Biochemist: The target is a bacterial RNA-binding S4 domain-containing protein, and the site mixes charged side chains, hydrophobic groups and a long stretch of loop. How does a nanobody make up for stripping water from such a surface?

The target sequence: MPESGKSFNFEKTVPMRTFTLSGYPYIQLNQLMKLLGLAETGGEANLEITSGHVKVNGQVELQKRKKLFPGDRVDFNSETIIIAGE

The starting nanobody: QVQLVETGGGLVQPGGSLRLSCTASGFSVRRYSMNWVRQAPGKGLEWLSGITGYGGYTYYADSVKGRFTISRDNAKNTLYLQMNSLQPDDTAVYFCAREPRGSGRGEFDYWGQGTQVTVSS

Co-folded model of the target and the binder:
Amino acid sequence: MPESGKSFNFEKTVPMRTFTLSGYPYIQLNQLMKLLGLAETGGEANLEITSGHVKVNGQVELQKRKKLFPGDRVDFNSETIIIAGE
Amino acid sequence: QVQLVETGGGLVQPGGSLRLSCTASGFSVRRYSMNWVRQAPGKGLEWLSGITGYGGYTYYADSVKGRFTISRDNAKNTLYLQMNSLQPDDTAVYFCAREPRGSGRGEFDYWGQGTQVTVSS
Repeated sequence: MPESGKSFNFEKTVPMRTFTLSGYPYIQLNQLMKLLGLAETGGEANLEITSGHVKVNGQVELQKRKKLFPGDRVDFNSETIIIAGE
Repeated sequence: QVQLVETGGGLVQPGGSLRLSCTASGFSVRRYSMNWVRQAPGKGLEWLSGITGYGGYTYYADSVKGRFTISRDNAKNTLYLQMNSLQPDDTAVYFCAREPRGSGRGEFDYWGQGTQVTVSS
């Protein structure tokens, strides 16, 4: 049995998506997660954020209504979302 | 306690198909990114496929894309791997593995015991 928690030397594809703000100046982190299906409900998104499971720009983000602007990166559950303006 | 149990392995002829199941207990597969990994005799681990938590986005290693399909049934707390067009070099022990929450680093915190798949004429 492989040992738990060890890194393995193999190539894994990680999904990456771009979210375009389409004229809005920003989107809130919890709104983004619900809109893109990274969580099924707003309550679940809030819980994942406040539990420390979501990173913004490489850092754990605990603020559920964190504003995300063009260039921001969100990482959650093996997905990466890049925020884009237009 | 977290447990993953793979079933569905066996002997199959080249060109055949198998469906593997991975039944989870102690956590909800709905919330976790889950993966299939295999180990051929005398070789290292090879990642095959993953499915993300919640939205269920699926992705595959190039070596199995088009032949293997990952899916899950949240009501049964079970992960599946449908394997088609099997060839002798698909012979391996197949594991399901869970990713830690919030990571994206390709590390797995829990593994099943594995199920043997043998493709031979």

Structural biologist: It needs partners for the polar groups it buries and a close fit over the rest. All structures and binding changes here are computed, with none measured at the bench. Each variant is compared with the reference, the best design so far. Numbering runs sequentially along each chain, without an antibody scheme.

Biochemist: What does G to K at position 104, in the binder's CDR3, do?

Structural biologist: Predicted binding is about the same. Glycine only grazes target V14 and S78, and lysine finds no lasting partner, although binder S103 now rests against target D75.

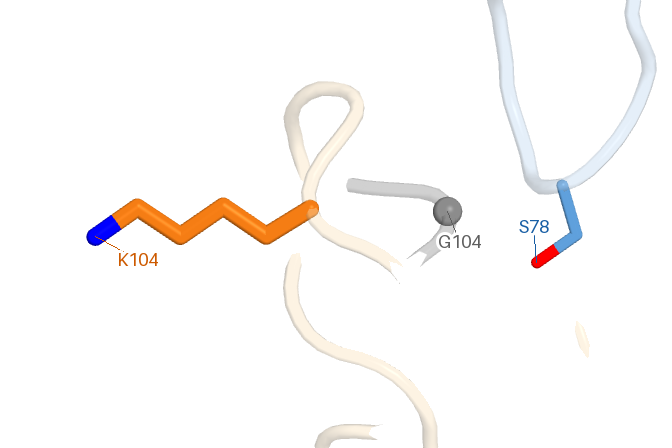
G to K at position 104 near target S78, with the old side chain gray, the new one orange and target residues blue. Throughout, dashed lines are the polar contacts of just the one model drawn; the description keeps to bonds found in a majority of the models.

Biochemist: And G to S at position 104?

Structural biologist: Again, predicted affinity hardly moves. Serine also makes no stable contact, suggesting that this side chain matters little. The starting design remains the reference.

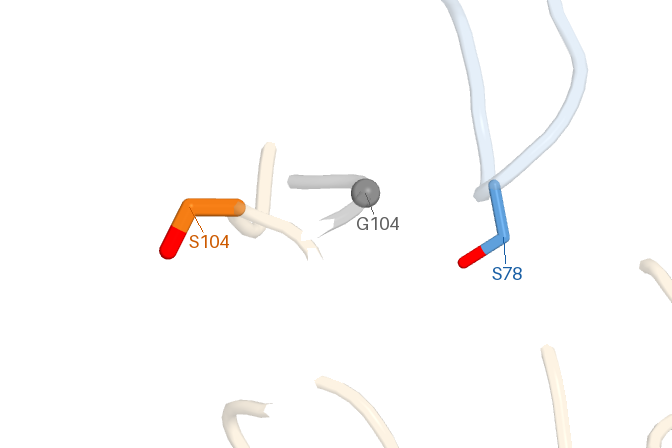
G to S at position 104, with target S78.

Biochemist: What about Y to R at position 59, in CDR2?

Structural biologist: That is predicted to diminish binding. Tyrosine lies across target K12, T13 and P15 and hydrogen-bonds to K12. Arginine keeps P15 and forms a salt bridge with target E79, while binder Y57 loses P15. The charge pair apparently cannot replace the ring's broad contact.

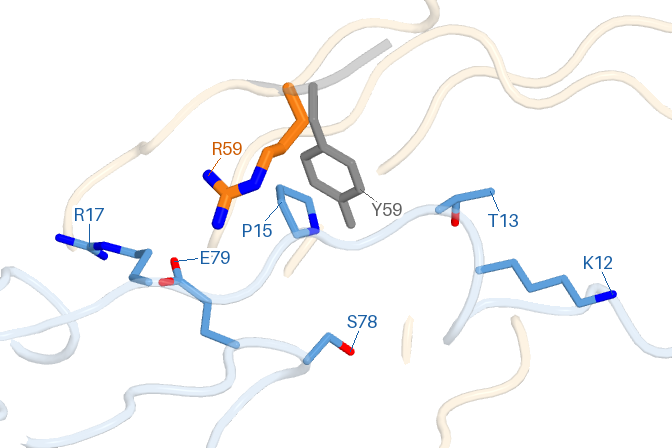
Y to R at position 59, with target K12, T13, P15 and E79.

Biochemist: Suppose we combine Y to W at position 57, E to K at 99, R to H at 105 and G to L at 106?

Structural biologist: Predicted binding is far weaker, and the binder cannot be placed reliably. In the reference, binder E99 pairs with target K12 and hydrogen-bonds to target S78. Reversing its charge is a plausible cause, though no mutation is isolated.

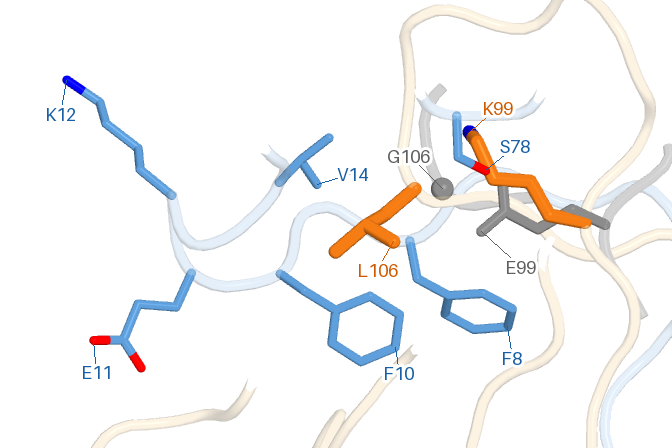
G to L at position 106 and E to K at 99, with target F10, K12 and S78.

Biochemist: How does E to T at position 107, in CDR3, fare?

Structural biologist: Predicted affinity is essentially unchanged. Glutamate sits against target S7, whereas threonine just brushes S7, F8 and N9, so that packing seems dispensable.

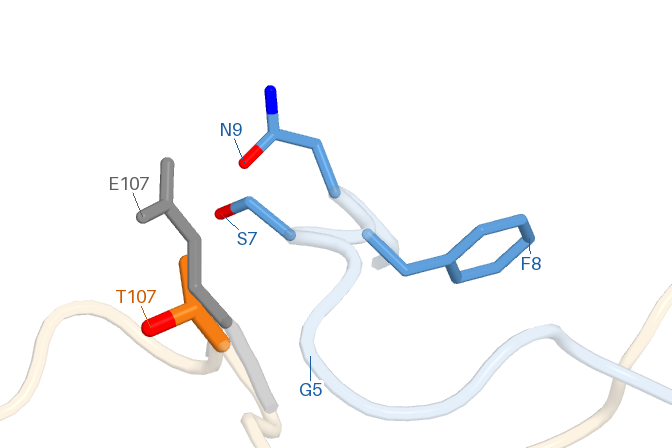
E to T at position 107, with target S7, F8 and N9.

Biochemist: What of Y to T at position 57, G to L at 102, R to G at 105 and G to Q at 106?

Structural biologist: Together they are predicted to boost binding, and this variant becomes the reference. Binder T57 keeps the contact with target P15 and adds a hydrogen bond to E79. Leucine covers target H53, K55 and V60, where glycine offered almost nothing. Binder G105 bonds through its backbone to target K12, and Q106 bonds to that lysine's backbone; both positions were largely idle before. Any of these could contribute.

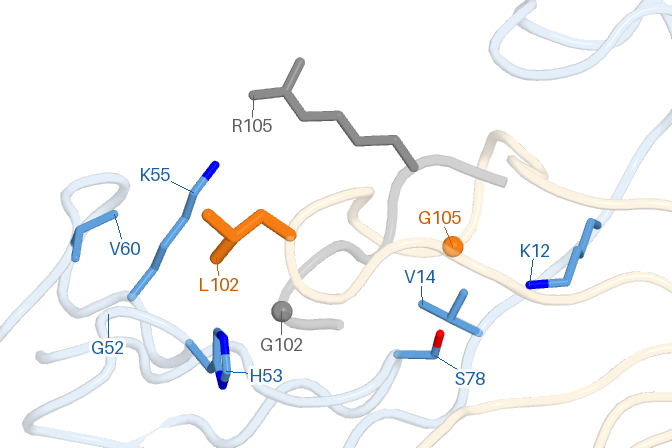
G to L at position 102 and R to G at 105, with target K12, H53, K55 and V60.

Biochemist: Now take S to A at position 33, G to T at 55, G to S at 105 and Q to I at 106.

Structural biologist: Predicted affinity is lower. Binder T55 gains a hydrogen bond to target E79, but A33 loses the bond to target N77, and positions 105 and 106 lose theirs to target K12, which isoleucine merely leans on. The losses seem to outweigh the gains.

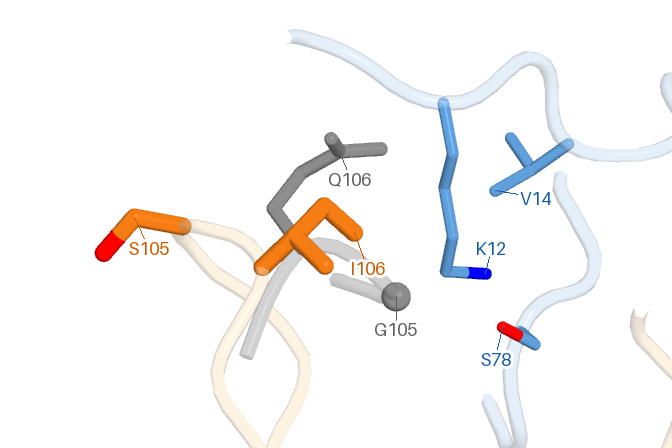
Q to I at position 106 and G to S at 105, with target K12, V14 and S78.

Biochemist: What does S to A at position 33, in CDR1, do alone?

Structural biologist: It leaves predicted binding much as it was. The hydroxyl's bond to the backbone of target N77 disappears, while binder T52 picks up target S78. That bond looks expendable here, though the reference keeps serine.

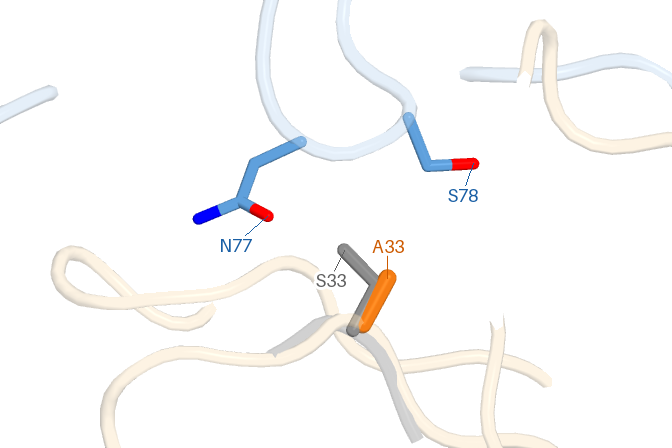
S to A at position 33, with target N77 and S78.

Biochemist: And G to T at position 55 alone?

Structural biologist: Predicted binding is stronger, and the mutation is carried forward. This CDR2 glycine makes a backbone hydrogen bond with target G37. Threonine instead nestles against G37, L38 and E79 and hydrogen-bonds to E79. Its methyl and hydroxyl probably suit a spot where a leucine adjoins an acid. Binder S33 also bonds more extensively to target N77.

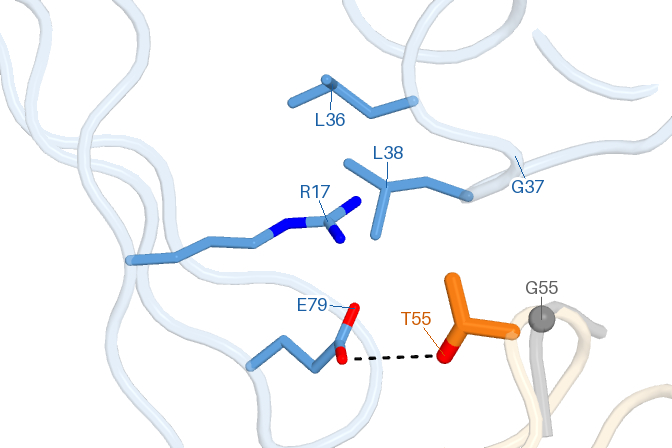
G to T at position 55, with target G37, L38 and E79.

Biochemist: What about G to S at position 105 by itself?

Structural biologist: This is predicted to diminish binding. The backbone bond to target K12 goes, as does the neighbouring one from binder Q106. Glycine may allow a CDR3 conformation that even a small side chain disturbs.

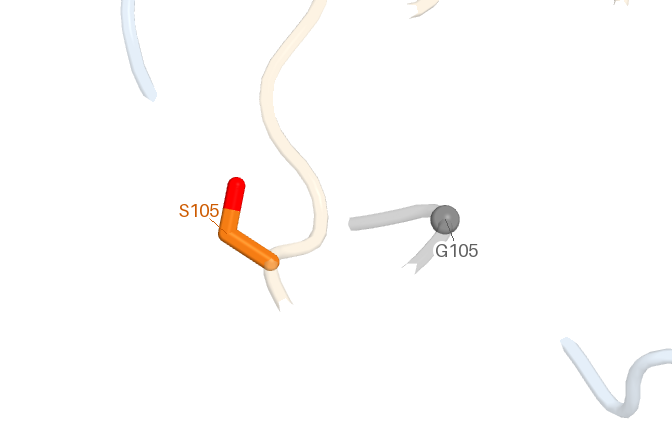
G to S at position 105, with the old binder laid onto the new pose and no target residue close enough to draw.

Biochemist: Consider G to S at position 53, R to K at 101, G to A at 105 and Q to R at 106.

Structural biologist: Predicted affinity is much lower. Binder K101 preserves the salt bridge to target E48 but lacks arginine's contacts with F76 and N77. A105 loses the bond to target K12. New bonds from binder S53 to target N77, and from R106 to target F8 and F10, evidently fall short, but blame cannot be assigned singly.

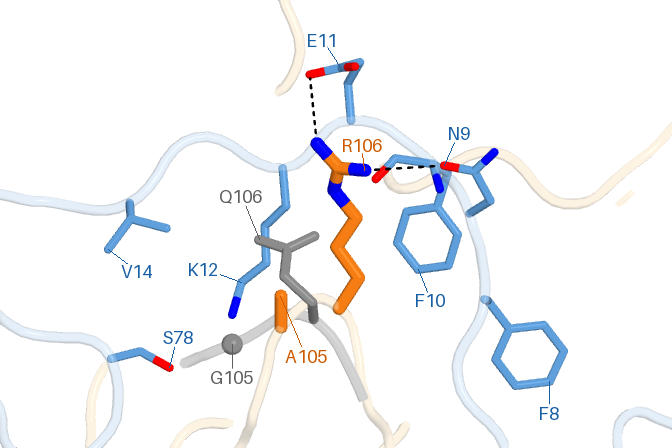
Q to R at position 106 and G to A at 105, with target F8, F10, E11 and K12.

Biochemist: What happens with Y to W at position 59?

Structural biologist: Predicted binding is weaker. Tyrosine spans target K12 through P15. Tryptophan retains both ends and bonds to the T13 backbone, but stops packing against T13 and V14. Binder S33 also loses bonds to target N77, so the larger ring may shift the fit.

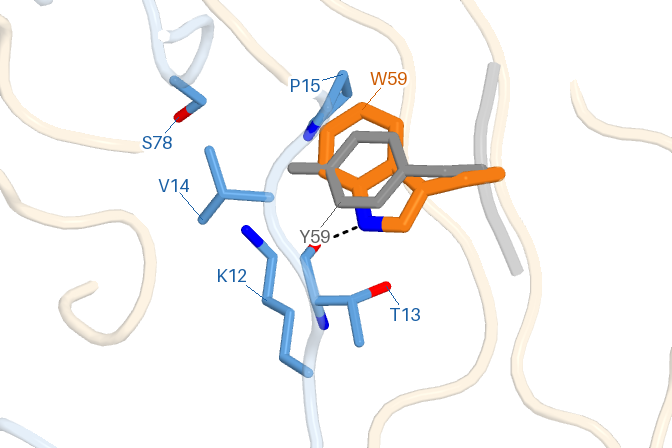
Y to W at position 59, with target K12, T13, V14 and P15.

Biochemist: And S to A at position 33, T to G at 55, T to Y at 57 and L to G at 102?

Structural biologist: The set lowers predicted affinity. Both threonine bonds to target E79 vanish, along with leucine's cover of target H53, K55 and V60, and bonding to target N77 thins out. This fits the earlier benefit of binder T55 without separating the other contributions.

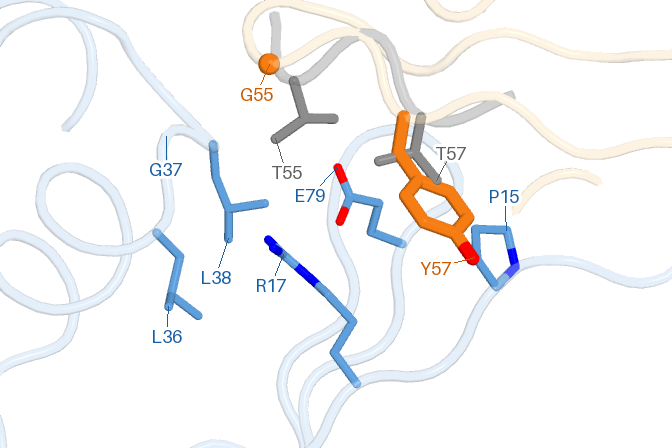
T to G at position 55 and T to Y at 57, with target P15, G37, L38 and E79.

Biochemist: How about S to A at position 33, T to S at 57, L to G at 102 and G to S at 105?

Structural biologist: Here predicted binding is far weaker. Each new residue only skims the target, giving up hydrogen bonds to its N77, E79 and K12 and packing around its H53. Binder S57 still has a hydroxyl, so threonine's methyl may help position that group.

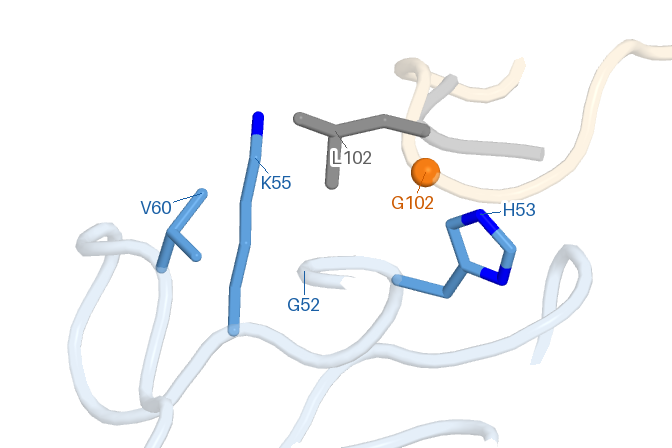
L to G at position 102, with target H53, K55 and V60.

Biochemist: What does Y to N at position 110, in CDR3, do?

Structural biologist: Predicted affinity is higher, making this the reference. The local contacts do not explain it: tyrosine has no steady partner, and asparagine scarcely reaches target S4. The effect may be indirect, since binder Q106 trades its bond to target K12 for packing along F8, N9 and F10.

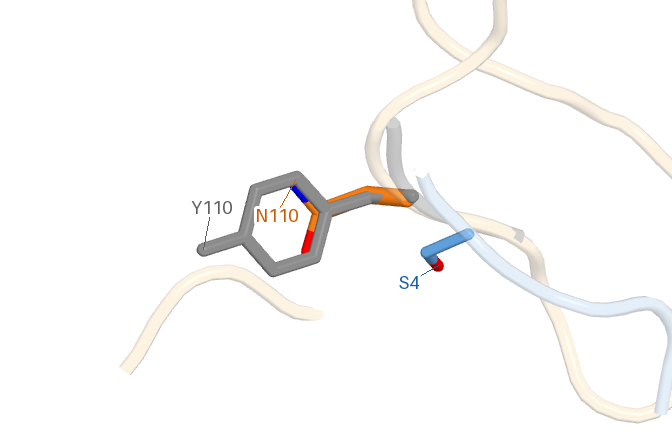
Y to N at position 110, with target S4.

Biochemist: Take G to L at position 53, Y to I at 59, R to S at 101 and G to D at 105.

Structural biologist: That is predicted to diminish binding sharply, leaving no trustworthy arrangement to inspect. It removes the ring lying along target K12 to P15, the arginine paired with target E48 and the glycine bonded to K12. Several losses may add up.

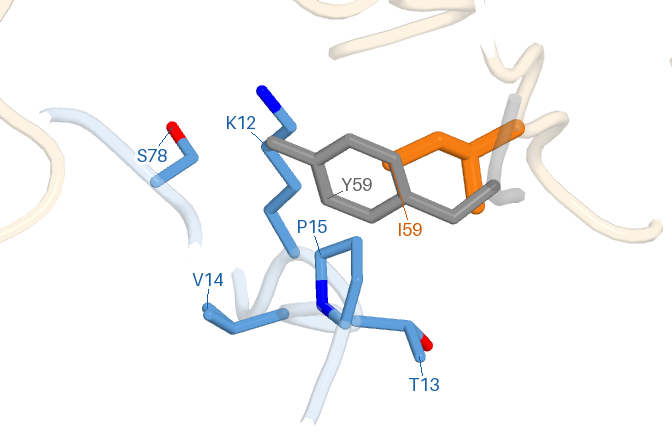
Y to I at position 59, with target K12, T13, V14 and P15.

Biochemist: And G to E at position 105?

Structural biologist: Predicted binding is much weaker. Glutamate forms no lasting contact, even with the positive target K12, and the backbone bond to that lysine is lost. Binder N35 also loses its bond to K12, and T57 its bond to target E79. As with serine, the loop seems to accommodate a side chain poorly.

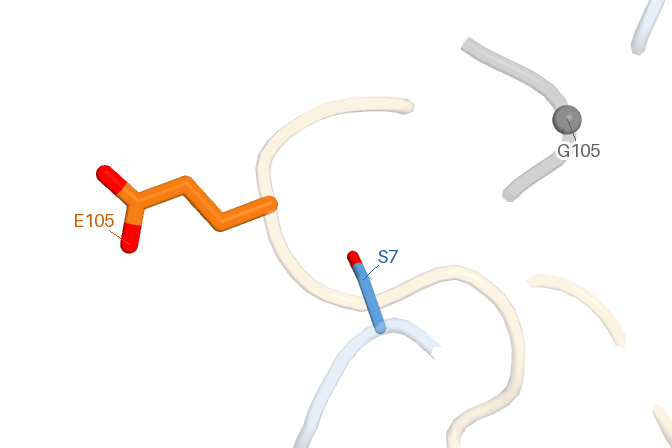
G to E at position 105, with the old binder laid onto the new pose and target S7 drawn.

Biochemist: What about Y to R at positions 32, 54 and 59, with E to Y at 99?

Structural biologist: Predicted affinity is far lower. Binder R54 gains salt bridges to target E40 and E44, but surrenders tyrosine's packing against A39 and F76 and its bond to E48. Y99 cannot form the salt bridge to target K12, R59 covers less of that loop, and position 32 stays peripheral. Added positive charge apparently fails to compensate.

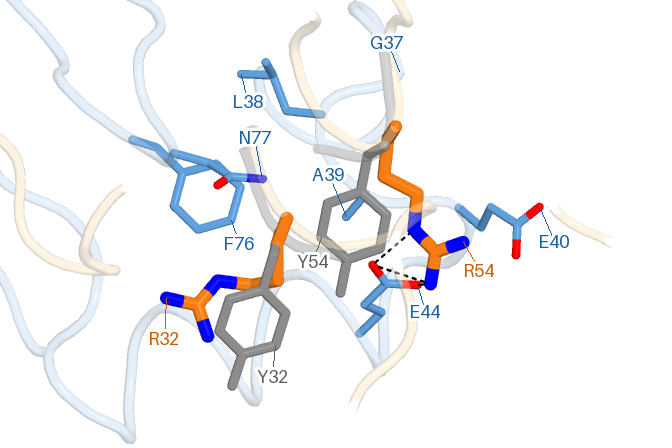
Y to R at positions 54 and 32, with target L38, E40, E44, F76 and N77.

Biochemist: Which design comes out best overall?

Structural biologist: The one carrying T55, T57, L102, G105, Q106 and N110. Its predicted binding is far stronger than the starting nanobody's, and its interface is modelled with confidence.

Its sequence: QVQLVETGGGLVQPGGSLRLSCTASGFSVRRYSMNWVRQAPGKGLEWLSGITGYTGTTYYADSVKGRFTISRDNAKNTLYLQMNSLQPDDTAVYFCAREPRLSGGQEFDNWGQGTQVTVSS

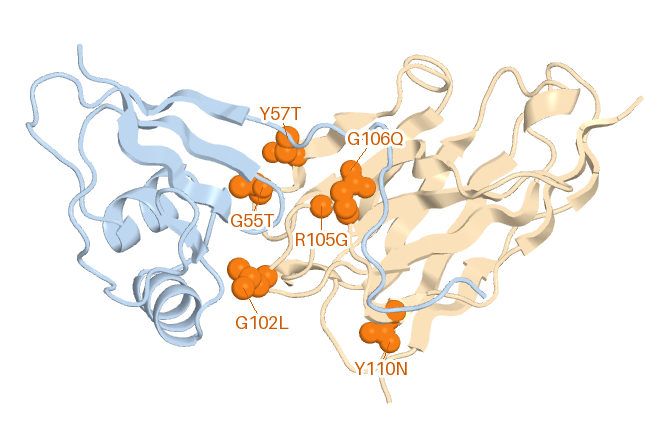
The whole final complex, with the target pale blue, the binder pale orange and side chains that differ from the start as orange spheres.

Biochemist: So what does this target want from a binder?

Structural biologist: The predictions favor close packing combined with well-placed hydrogen bonds. Single mutations give the clearest support: threonine at 55 beside target L38 and E79, tyrosine at 59 along target K12 to P15, glycine at 105 against K12, and asparagine over tyrosine at 110.

Contacts and combined mutations also point to threonine at 57, leucine at 102 over target H53 and V60, glutamine at 106, and tyrosine at 54. Charges are matched, with binder E99 facing target K12 and binder R101 facing target E48. The binder's hydrophobic framework residues L45, W47 and W111 cover target P2, F8 and F10, though they are never varied.

Positions 33, 104 and 107 tolerate the substitutions tried. The predictions argue against adding a side chain at 105 or replacing Y59 with arginine or tryptophan and, less directly, against disrupting the charge pairs at 99 and 101.